# Side chain substitutions in a minibinder for IFT140

The target is intraflagellar transport protein 140 homolog (IFT140) from Neoptera, possibly just one domain of it. The site is a largely helical surface mixing hydrophobic and polar side chains.

Target sequence: MYVWIQLYFGGDKIKAMKCLLKSGDTDKIIFFAGVSRMKEIYVMAANYLQSSDWKSQPELLKSIISFYSKGKAPHLLANFYVSCAQ

Starting design, a 91-residue minibinder: SMMEWILEHAAKHVIDIIEEKEKQGKESPKKNKKYRKAIREIKRALKKIKKDSDSDDSDSSSSSSSSISPGATLVELLREAVKVLKILLKN

A model of the two together, with the target as the first chain:
Amino acid sequence: MYVWIQLYFGGDKIKAMKCLLKSGDTDKIIFFAGVSRMKEIYVMAANYLQSSDWKSQPELLKSIISFYSKGKAPHLLANFYVSCAQ
Amino acid sequence: SMMEWILEHAAKHVIDIIEEKEKQGKESPKKNKKYRKAIREIKRALKKIKKDSDSDDSDSSSSSSSSISPGATLVELLREAVKVLKILLKN
């Protein structure tokens, strides 16, 4: 059983996300953010994915846009669109 | 293509913000109509690019060079959509 799962069911989703981000497990980060239903966690996931090599992986780009939208972060999403246009 | 997908989602995002502002009563309906029109033009241009890339019809002159680089055109359309988005977000 992963430590972040225990933290999630213990109600501390932010600590769980921080732990998961330290692992660098992109697939787990995307999954956790997708089920979190928390704006802050969506933005944390999108920020992490944007620091990765998203330009070579179109699925990461879709996740970044989706998570910024779910995180209600339109200024961050606008800046990401600028990066896409480069 | 990925740029087409991005542009569709940027256009949708602009509309979502316009609707949010209309719900809150924070913007002039005249300005929102102008922004909706700009996004509609961008969507129409995107549809034309998609249709031209699917067509083997060459009756339109290929010397229409402004439409020959669909990737560059898509990037310019995205930049226009982002300009509208940034204007809406300045409030």
């Amino acid at each position: 059983m992963y430590v972040w799962i225990q933290l999630y069911f213990g109600g501390d989703k932010i600590k769980a996300m921080k732990c998961l981000l330290k692992s660098g497990d992109t697939d787990k980060i995307i999954f956790f953010a997708g089920v979190s239903r928390m704006k802050e966690i969506y933005v944390m996931a999108a920020n992490y994915l944007q620091s990765s090599d998203w330009k070579s992986q179109p699925e990461l780009l879709k996740s970044i846009i989706s998570f910024y939208s779910k995180g209600k972060a339109p200024h961050l999403l606008a800046n990401f669109y600028v990066s896409c246009a480069q | 293509s990925m740029m087409e997908w991005i542009l569709e989602h940027a256009a949708k995002h602009v509309i979502d913000i316009i609707e949010e502002k209309e719900k809150q009563g924070k913007e002039s309906p005249k300005k929102n109509k102008k922004y909706r029109k700009a996004i509609r033009e961008i969507k129409r241009a995107l549809k034309k690019i998609k249709k031209d890339s699917d067509s083997d019809d060459s009756d339109s002159s290929s010397s229409s060079s402004s439409s020959i680089s669909p990737g560059a055109t898509l990037v310019e359309l995205l930049r226009e959509a982002v300009k509208v988005l940034k204007i809406l977000l300045k409030n």

The binder meets the site with helices 1 and 3. All structures and effects on binding here are a model's computed guesses, not measurements.

Each mutant is compared with the parent, meaning the best design so far. Substitutions are always in the binder, and since they come in pairs, explanations are inferences.

## 1. His9→Val and Ala10→Met

This pair is predicted to be harmful. In helix 1, Val9 only grazes target Ile65 and Tyr81, as histidine did, and Met10 takes over alanine's contact with Tyr81. Elsewhere, binder His13 leaves target Pro74, and binder Arg79 loses its hydrogen bond to the backbone of target Ala85. The longer methionine may be nudging the binder out of position.

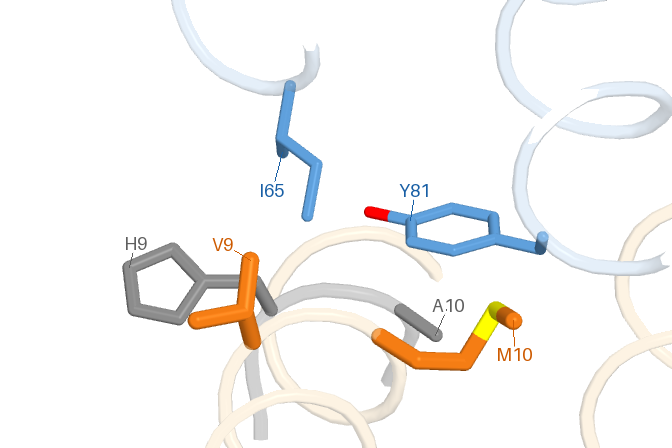
His9→Val and Ala10→Met near target Ile65 and Tyr81, with old side chains gray, new ones orange and target residues blue. The close-ups each come from a single predicted structure, whose polar contacts are dashed; a bond that most other predictions lack is treated as absent in the text.

## 2. Leu78→Lys and Leu89→Val

These helix 3 substitutions are computed to be strongly unfavorable, leaving no reliable binding pose. In the parent, Leu78 rests against target Cys84 and Ala85, and Leu89 against target Pro74 and His75. Lysine brings charge to a nonpolar contact while valine has less reach, and either could be responsible.

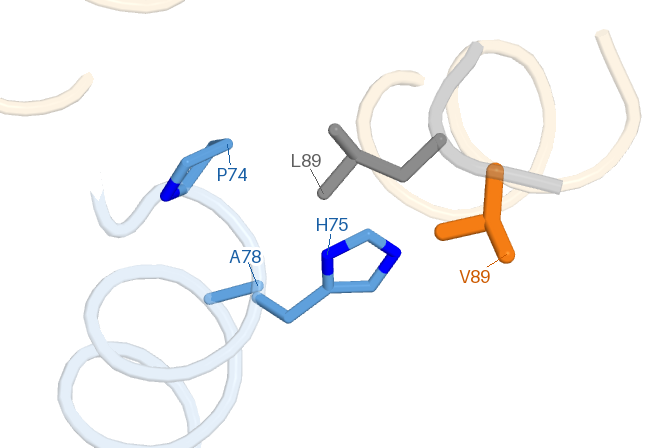
Leu89→Val by target Pro74, His75 and Ala78, overlaid on the parent's pose.

## 3. Ala10→Glu and Arg79→Glu

The two glutamates are predicted to be very harmful, and the binder's placement becomes uncertain. Glu10 would put a carboxylate where alanine meets target Tyr81. Glu79, in helix 3, cannot donate the hydrogen bond that arginine gives to the backbone of target Ala85.

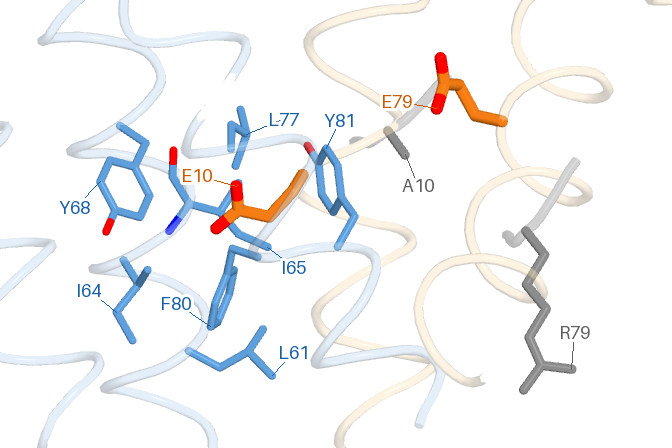
Ala10→Glu and Arg79→Glu overlaid on the parent's pose, with target residues including Leu61, Ile65 and Tyr81.

## 4. Ile17→Thr and Leu89→Glu

Together these are computed to be unfavorable. Thr17 gives up isoleucine's faint contact with target Pro74. Glu89 stays against target Pro74 and His75 and adds hydrogen bonds to the side chain and backbone of His75. Those bonds may not repay the cost of stripping water from a carboxylate, or the loss may come from Thr17.

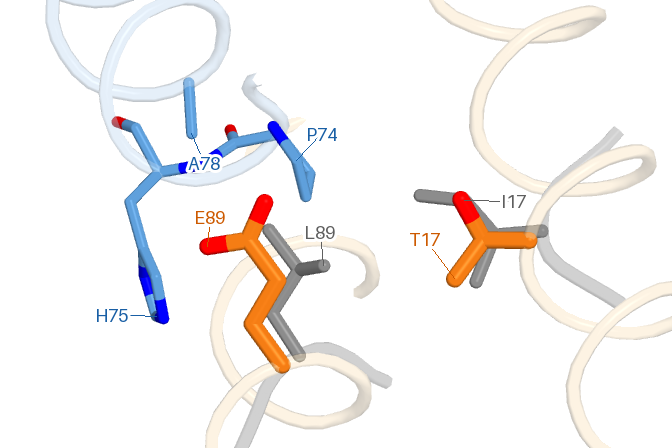
Leu89→Glu and Ile17→Thr, with target Pro74, His75 and Ala78.

## 5. Ile6→Ser and Leu78→Lys

The combination is predicted to be severely harmful, with no dependable docked structure. Ile6 of helix 1 nestles among target Leu61, Tyr81 and Cys84, a hydrophobic space that small, polar serine would fill poorly. Lys78 also appeared in mutant 2, so it could account for the loss without the serine.

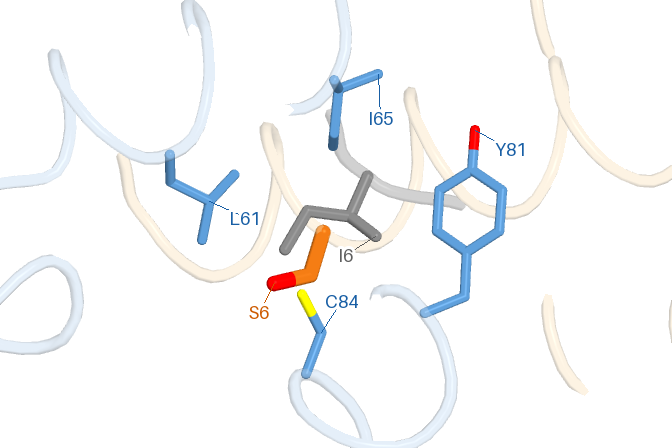
Ile6→Ser among target Leu61, Ile65, Tyr81 and Cys84, overlaid on the parent's pose.

## 6. Trp5→Tyr and Lys86→Phe

This mutant is computed to be favorable and becomes the parent. In helix 1, Tyr5 keeps tryptophan's contacts with target Lys62 and Ile65 and adds Leu61. In helix 3, Lys86 merely brushed target Ala78, Asn79 and Val82, whereas Phe86 sits firmly against Ala78 and Val82. Binder His9 also settles onto target Ile65, though binder Met2 leaves target Lys62. Better coverage of nonpolar surface by either ring could explain the gain.

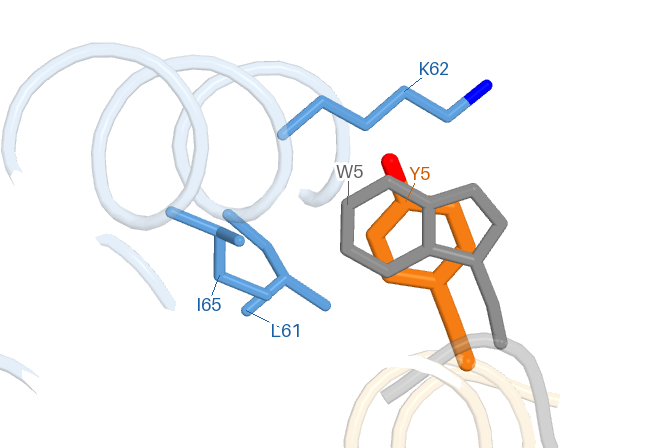
Trp5→Tyr beside target Leu61, Lys62 and Ile65.

## 7. His13→Gln and Leu78→Tyr

These changes are predicted to be very harmful, and the model no longer places the binder convincingly. Glutamine removes the helix 1 ring that lay against target Pro74 and Leu77. Tyrosine is bulkier and stiffer than leucine and may fit awkwardly beside target Cys84 and Ala85.

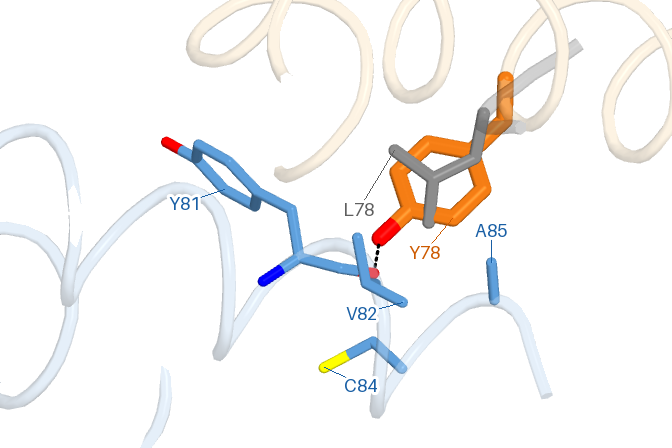
Leu78→Tyr near target Tyr81, Val82, Cys84 and Ala85.

## 8. Tyr5→Phe and Ala10→Ile

The result is computed to be highly unfavorable, without a trustworthy pose. Phe5 retains the ring that met target Leu61, Lys62 and Ile65, losing only the hydroxyl. Ile10 adds branched bulk where alanine meets target Tyr81, which makes it the likelier cause.

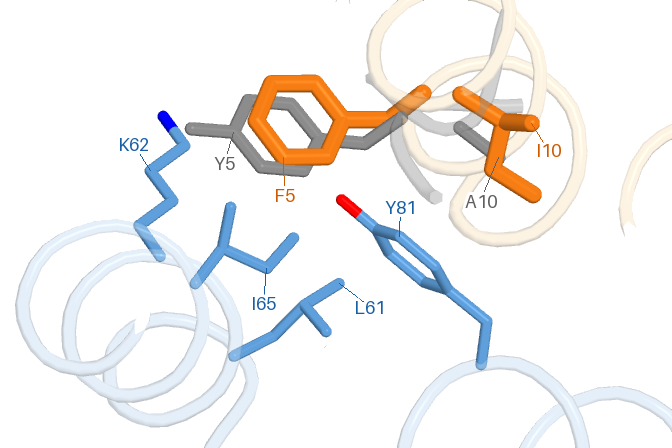
Tyr5→Phe and Ala10→Ile, with target Leu61, Lys62, Ile65 and Tyr81.

## 9. Ser55→Glu and Val82→Ile

This pair is predicted to be helpful, and both substitutions carry forward. Binder position 55, in helix 2, makes no lasting target contact before or after. In helix 3, Ile82 keeps valine's contact with target Tyr81 and also reaches the target's own Val82. The backbone of binder His9 gains a hydrogen bond to Tyr81. Isoleucine's extra carbon plausibly fills a small gap, although an indirect benefit from Glu55 remains possible.

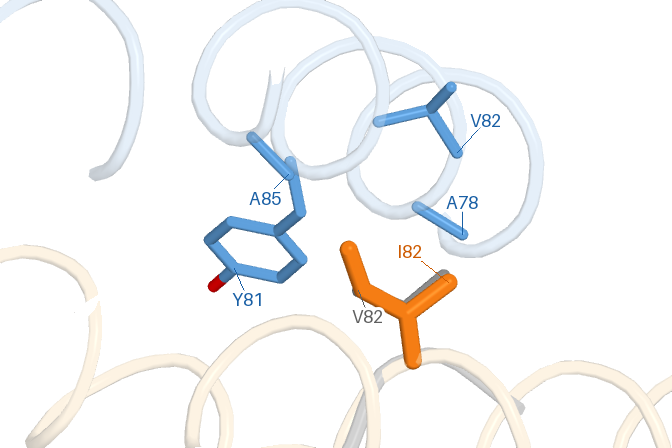
Binder Val82→Ile facing target Ala78, Tyr81, Val82 and Ala85.

## 10. Leu78→Ile and Leu85→Phe

The substitutions are computed to be strongly unfavorable, leaving the docking unresolved. Ile78 moves the branch point of the side chain facing target Cys84 and Ala85. Phe85 puts a broad ring where leucine fitted against target Ala78 and Tyr81. Both remain hydrophobic, so shape probably matters along this face of helix 3.

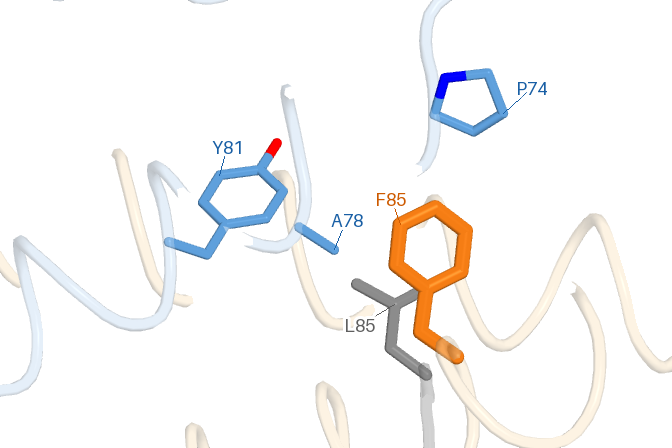
Leu85→Phe near target Pro74, Ala78 and Tyr81.

## 11. His13→Thr and Val75→Lys

The prediction is that this pair is helpful, making it the new parent. His13 lay against target Pro74, Leu77 and Tyr81; the smaller Thr13 keeps only Tyr81 but hydrogen-bonds to it. In helix 3, Lys75 trades valine's contact with target Ala85 for a hydrogen bond to the backbone of target Gln86. Either well-placed polar group may outweigh the lost packing.

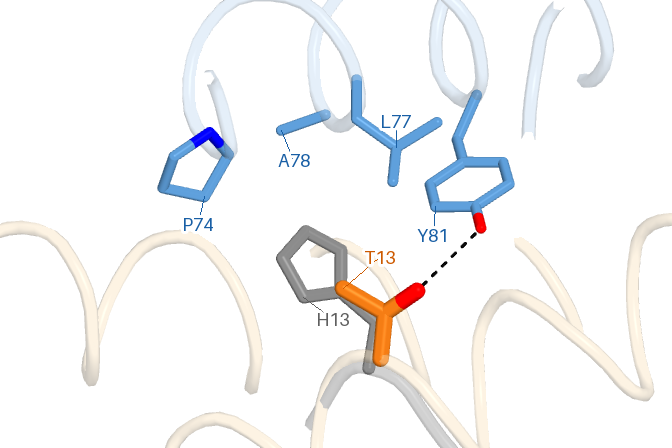
His13→Thr with target Pro74, Leu77, Ala78 and Tyr81.

## 12. Leu85→Trp and Leu89→Asn

Replacing these leucines is predicted to be very harmful, and no credible complex emerges. Tryptophan may be too large for the space beside target Ala78 and Tyr81. Asparagine offers less nonpolar surface to target Pro74 and His75.

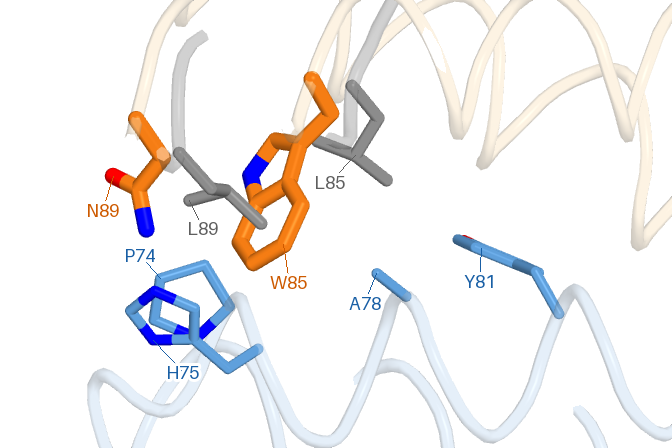
Leu85→Trp and Leu89→Asn, with target Pro74, His75, Ala78 and Tyr81.

## 13. Ala10→Asp and Arg79→Lys

This mutant is computed to be highly unfavorable, with the binding mode left in doubt. Lys79 preserves the charge and could in principle still bond to the backbone of target Ala85. Suspicion therefore falls on Asp10, which would press a charge against target Tyr81 and is also poor at forming helices.

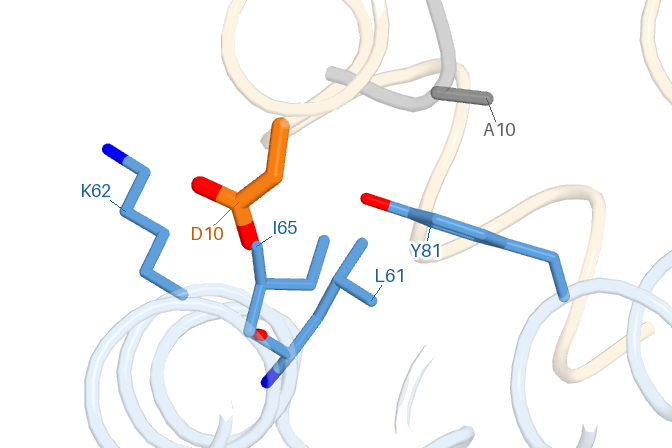
Ala10→Asp near target Leu61, Lys62, Ile65 and Tyr81, overlaid on the parent's pose.

## 14. Lys33→Arg and Ser62→Met

These are predicted to be harmless but bring no clear gain, so the parent stays. Binder position 33 is in helix 2 and position 62 is in a loop. Neither has a persistent target contact with the old or new side chain, which fits the neutral result.

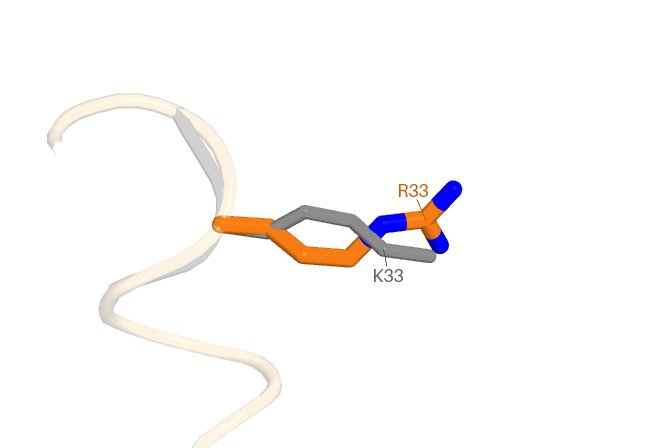
Lys33→Arg, with no target residue close enough to draw.

## 15. Lys75→Glu and Leu78→Tyr

The pair is computed to be unfavorable. Glu75 loses lysine's bond to the backbone of target Gln86, and Tyr78 keeps target Ala85 but loses Cys84. Helix 1 seems to shift as well: binder Thr13 gains target Pro74, Leu77 and Ala78, while binder Met2 leaves target Lys55 and Pro58, and the backbone of binder His9 loses its bond to target Tyr81. Unlike in mutant 7, Tyr78 is accommodated here, though perhaps by displacing the binder.

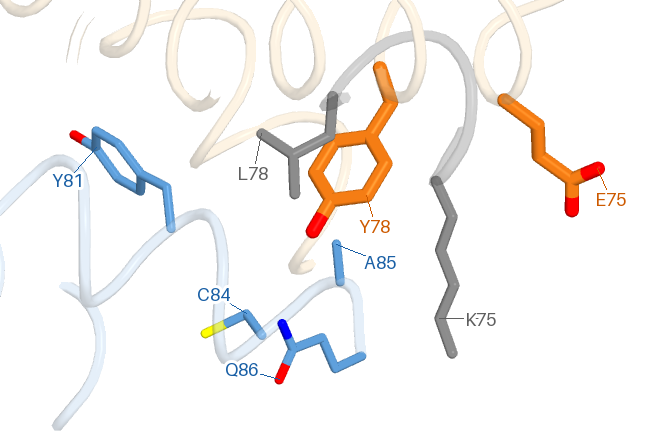
Leu78→Tyr and Lys75→Glu, with target Tyr81, Cys84, Ala85 and Gln86.

## 16. His9→Phe and Ile82→Pro

A very harmful effect is predicted, and the binder has no well-defined position. Phe9 enlarges the ring beside target Ile65, though it could still make histidine's backbone bond to target Tyr81. Pro82 is the stronger suspect: it can kink helix 3, and it replaces the side chain touching target Tyr81 and Val82.

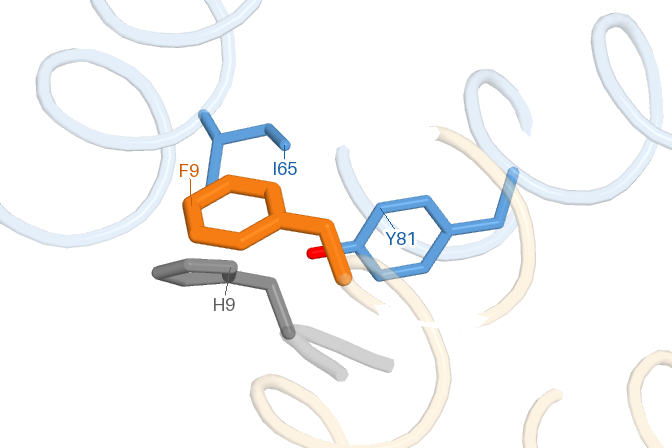
His9→Phe beside target Ile65 and Tyr81.

## 17. Met3→Leu and Ala10→Gly

This combination is computed to be strongly unfavorable, again without a reliable pose. Met3 only skims target Cys84, so leucine seems a mild change. Gly10 removes the methyl group against target Tyr81 and may loosen helix 1, suggesting that smaller is no remedy at this position.

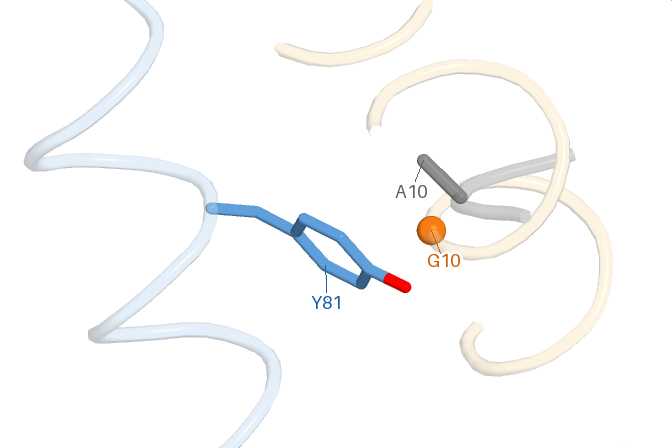
Ala10→Gly next to target Tyr81.

## 18. Arg79→Asn and Phe86→Leu

The swaps are predicted to be harmless, with little net change, and are not kept. Asn79 loses the backbone bond to target Ala85 and just brushes that residue. Leu86 leaves target Val82 and only grazes Ala78, and binder Lys75 loses its bond to target Gln86. The contacts don't explain why this costs so little, but these interactions appear dispensable in this parent.

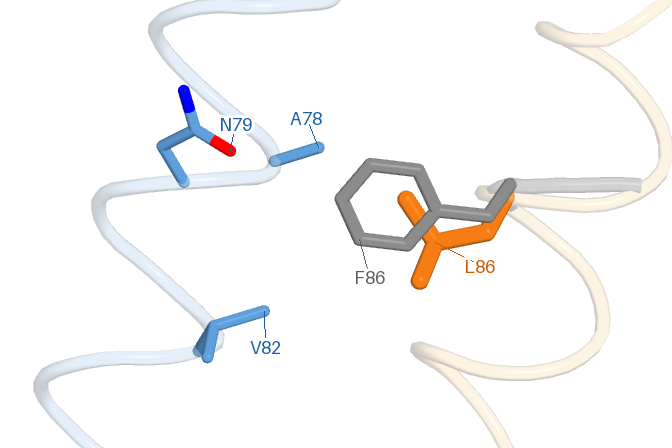
Phe86→Leu near target Ala78, Asn79 and Val82.

## 19. Ile6→Gln and Leu85→Met

These substitutions are computed to be severely unfavorable, and the predicted complex becomes unreliable. Gln6 brings a polar amide to the hydrophobic space among target Leu61, Tyr81 and Cys84. Met85 is the gentler change, but may match target Ala78 and Tyr81 less snugly than leucine.

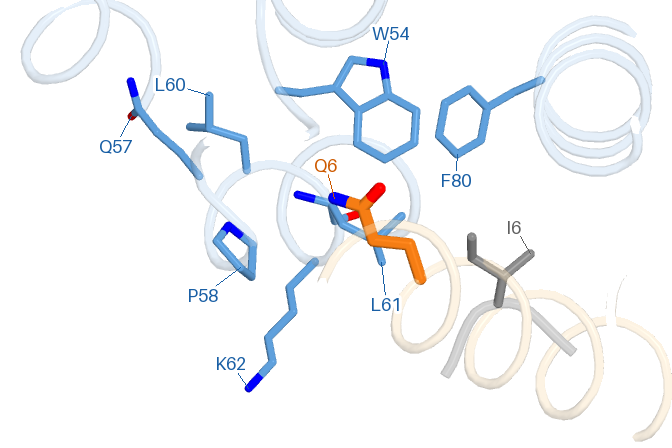
Ile6→Gln overlaid on the parent's pose, with target residues including Trp54, Pro58, Leu61 and Phe80.

## What this target wants from a binder

The best design is mutant 11, which carries Trp5→Tyr, His13→Thr, Ser55→Glu, Val75→Lys, Val82→Ile and Lys86→Phe. It is predicted to bind far better than the starting design, with a confidently modelled interface.

Final sequence: SMMEYILEHAAKTVIDIIEEKEKQGKESPKKNKKYRKAIREIKRALKKIKKDSDEDDSDSSSSSSSSISPGATLKELLREAIKVLFILLKN

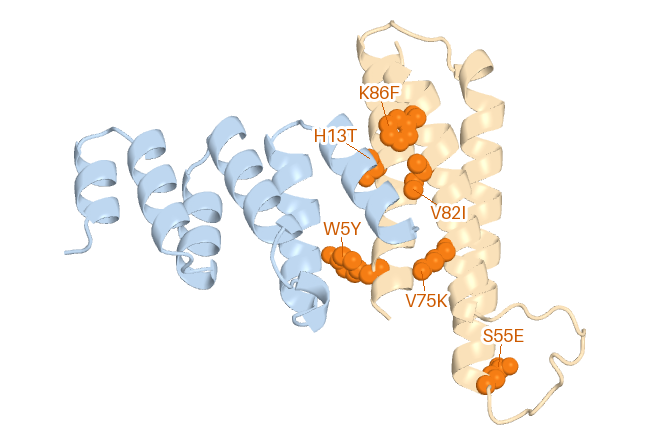
The final complex, with the target pale blue, the binder pale orange and side chains that differ from the start as orange spheres.

The predictions favor a close, mostly nonpolar fit around target Tyr81. On binder helix 1, that means a branched hydrophobic Ile6, a small Ala10, and hydrogen bonds to Tyr81 from Thr13 and the backbone of His9. Binder Met2 and Tyr5 extend the interface over the target's surface from Trp54 to Ile65.

On binder helix 3, they favor medium-sized aliphatic side chains: Leu78 against target Cys84 and Ala85, Ile82 against target Tyr81 and Val82, Leu85 against target Ala78 and Tyr81, and Leu89 against target Pro74 and His75. Binder Phe86 and the hydrogen bond donors Lys75 and Arg79 add contacts that seem less essential.

Every mutant that alters binder position 6, 10, 78, 85 or 89 is predicted to be worse, although each carries a second substitution. The predictions thus argue against polar groups or changes of shape at those positions, and against proline within helix 3. Extra hydrogen bonds look worthwhile only when the central fit is preserved.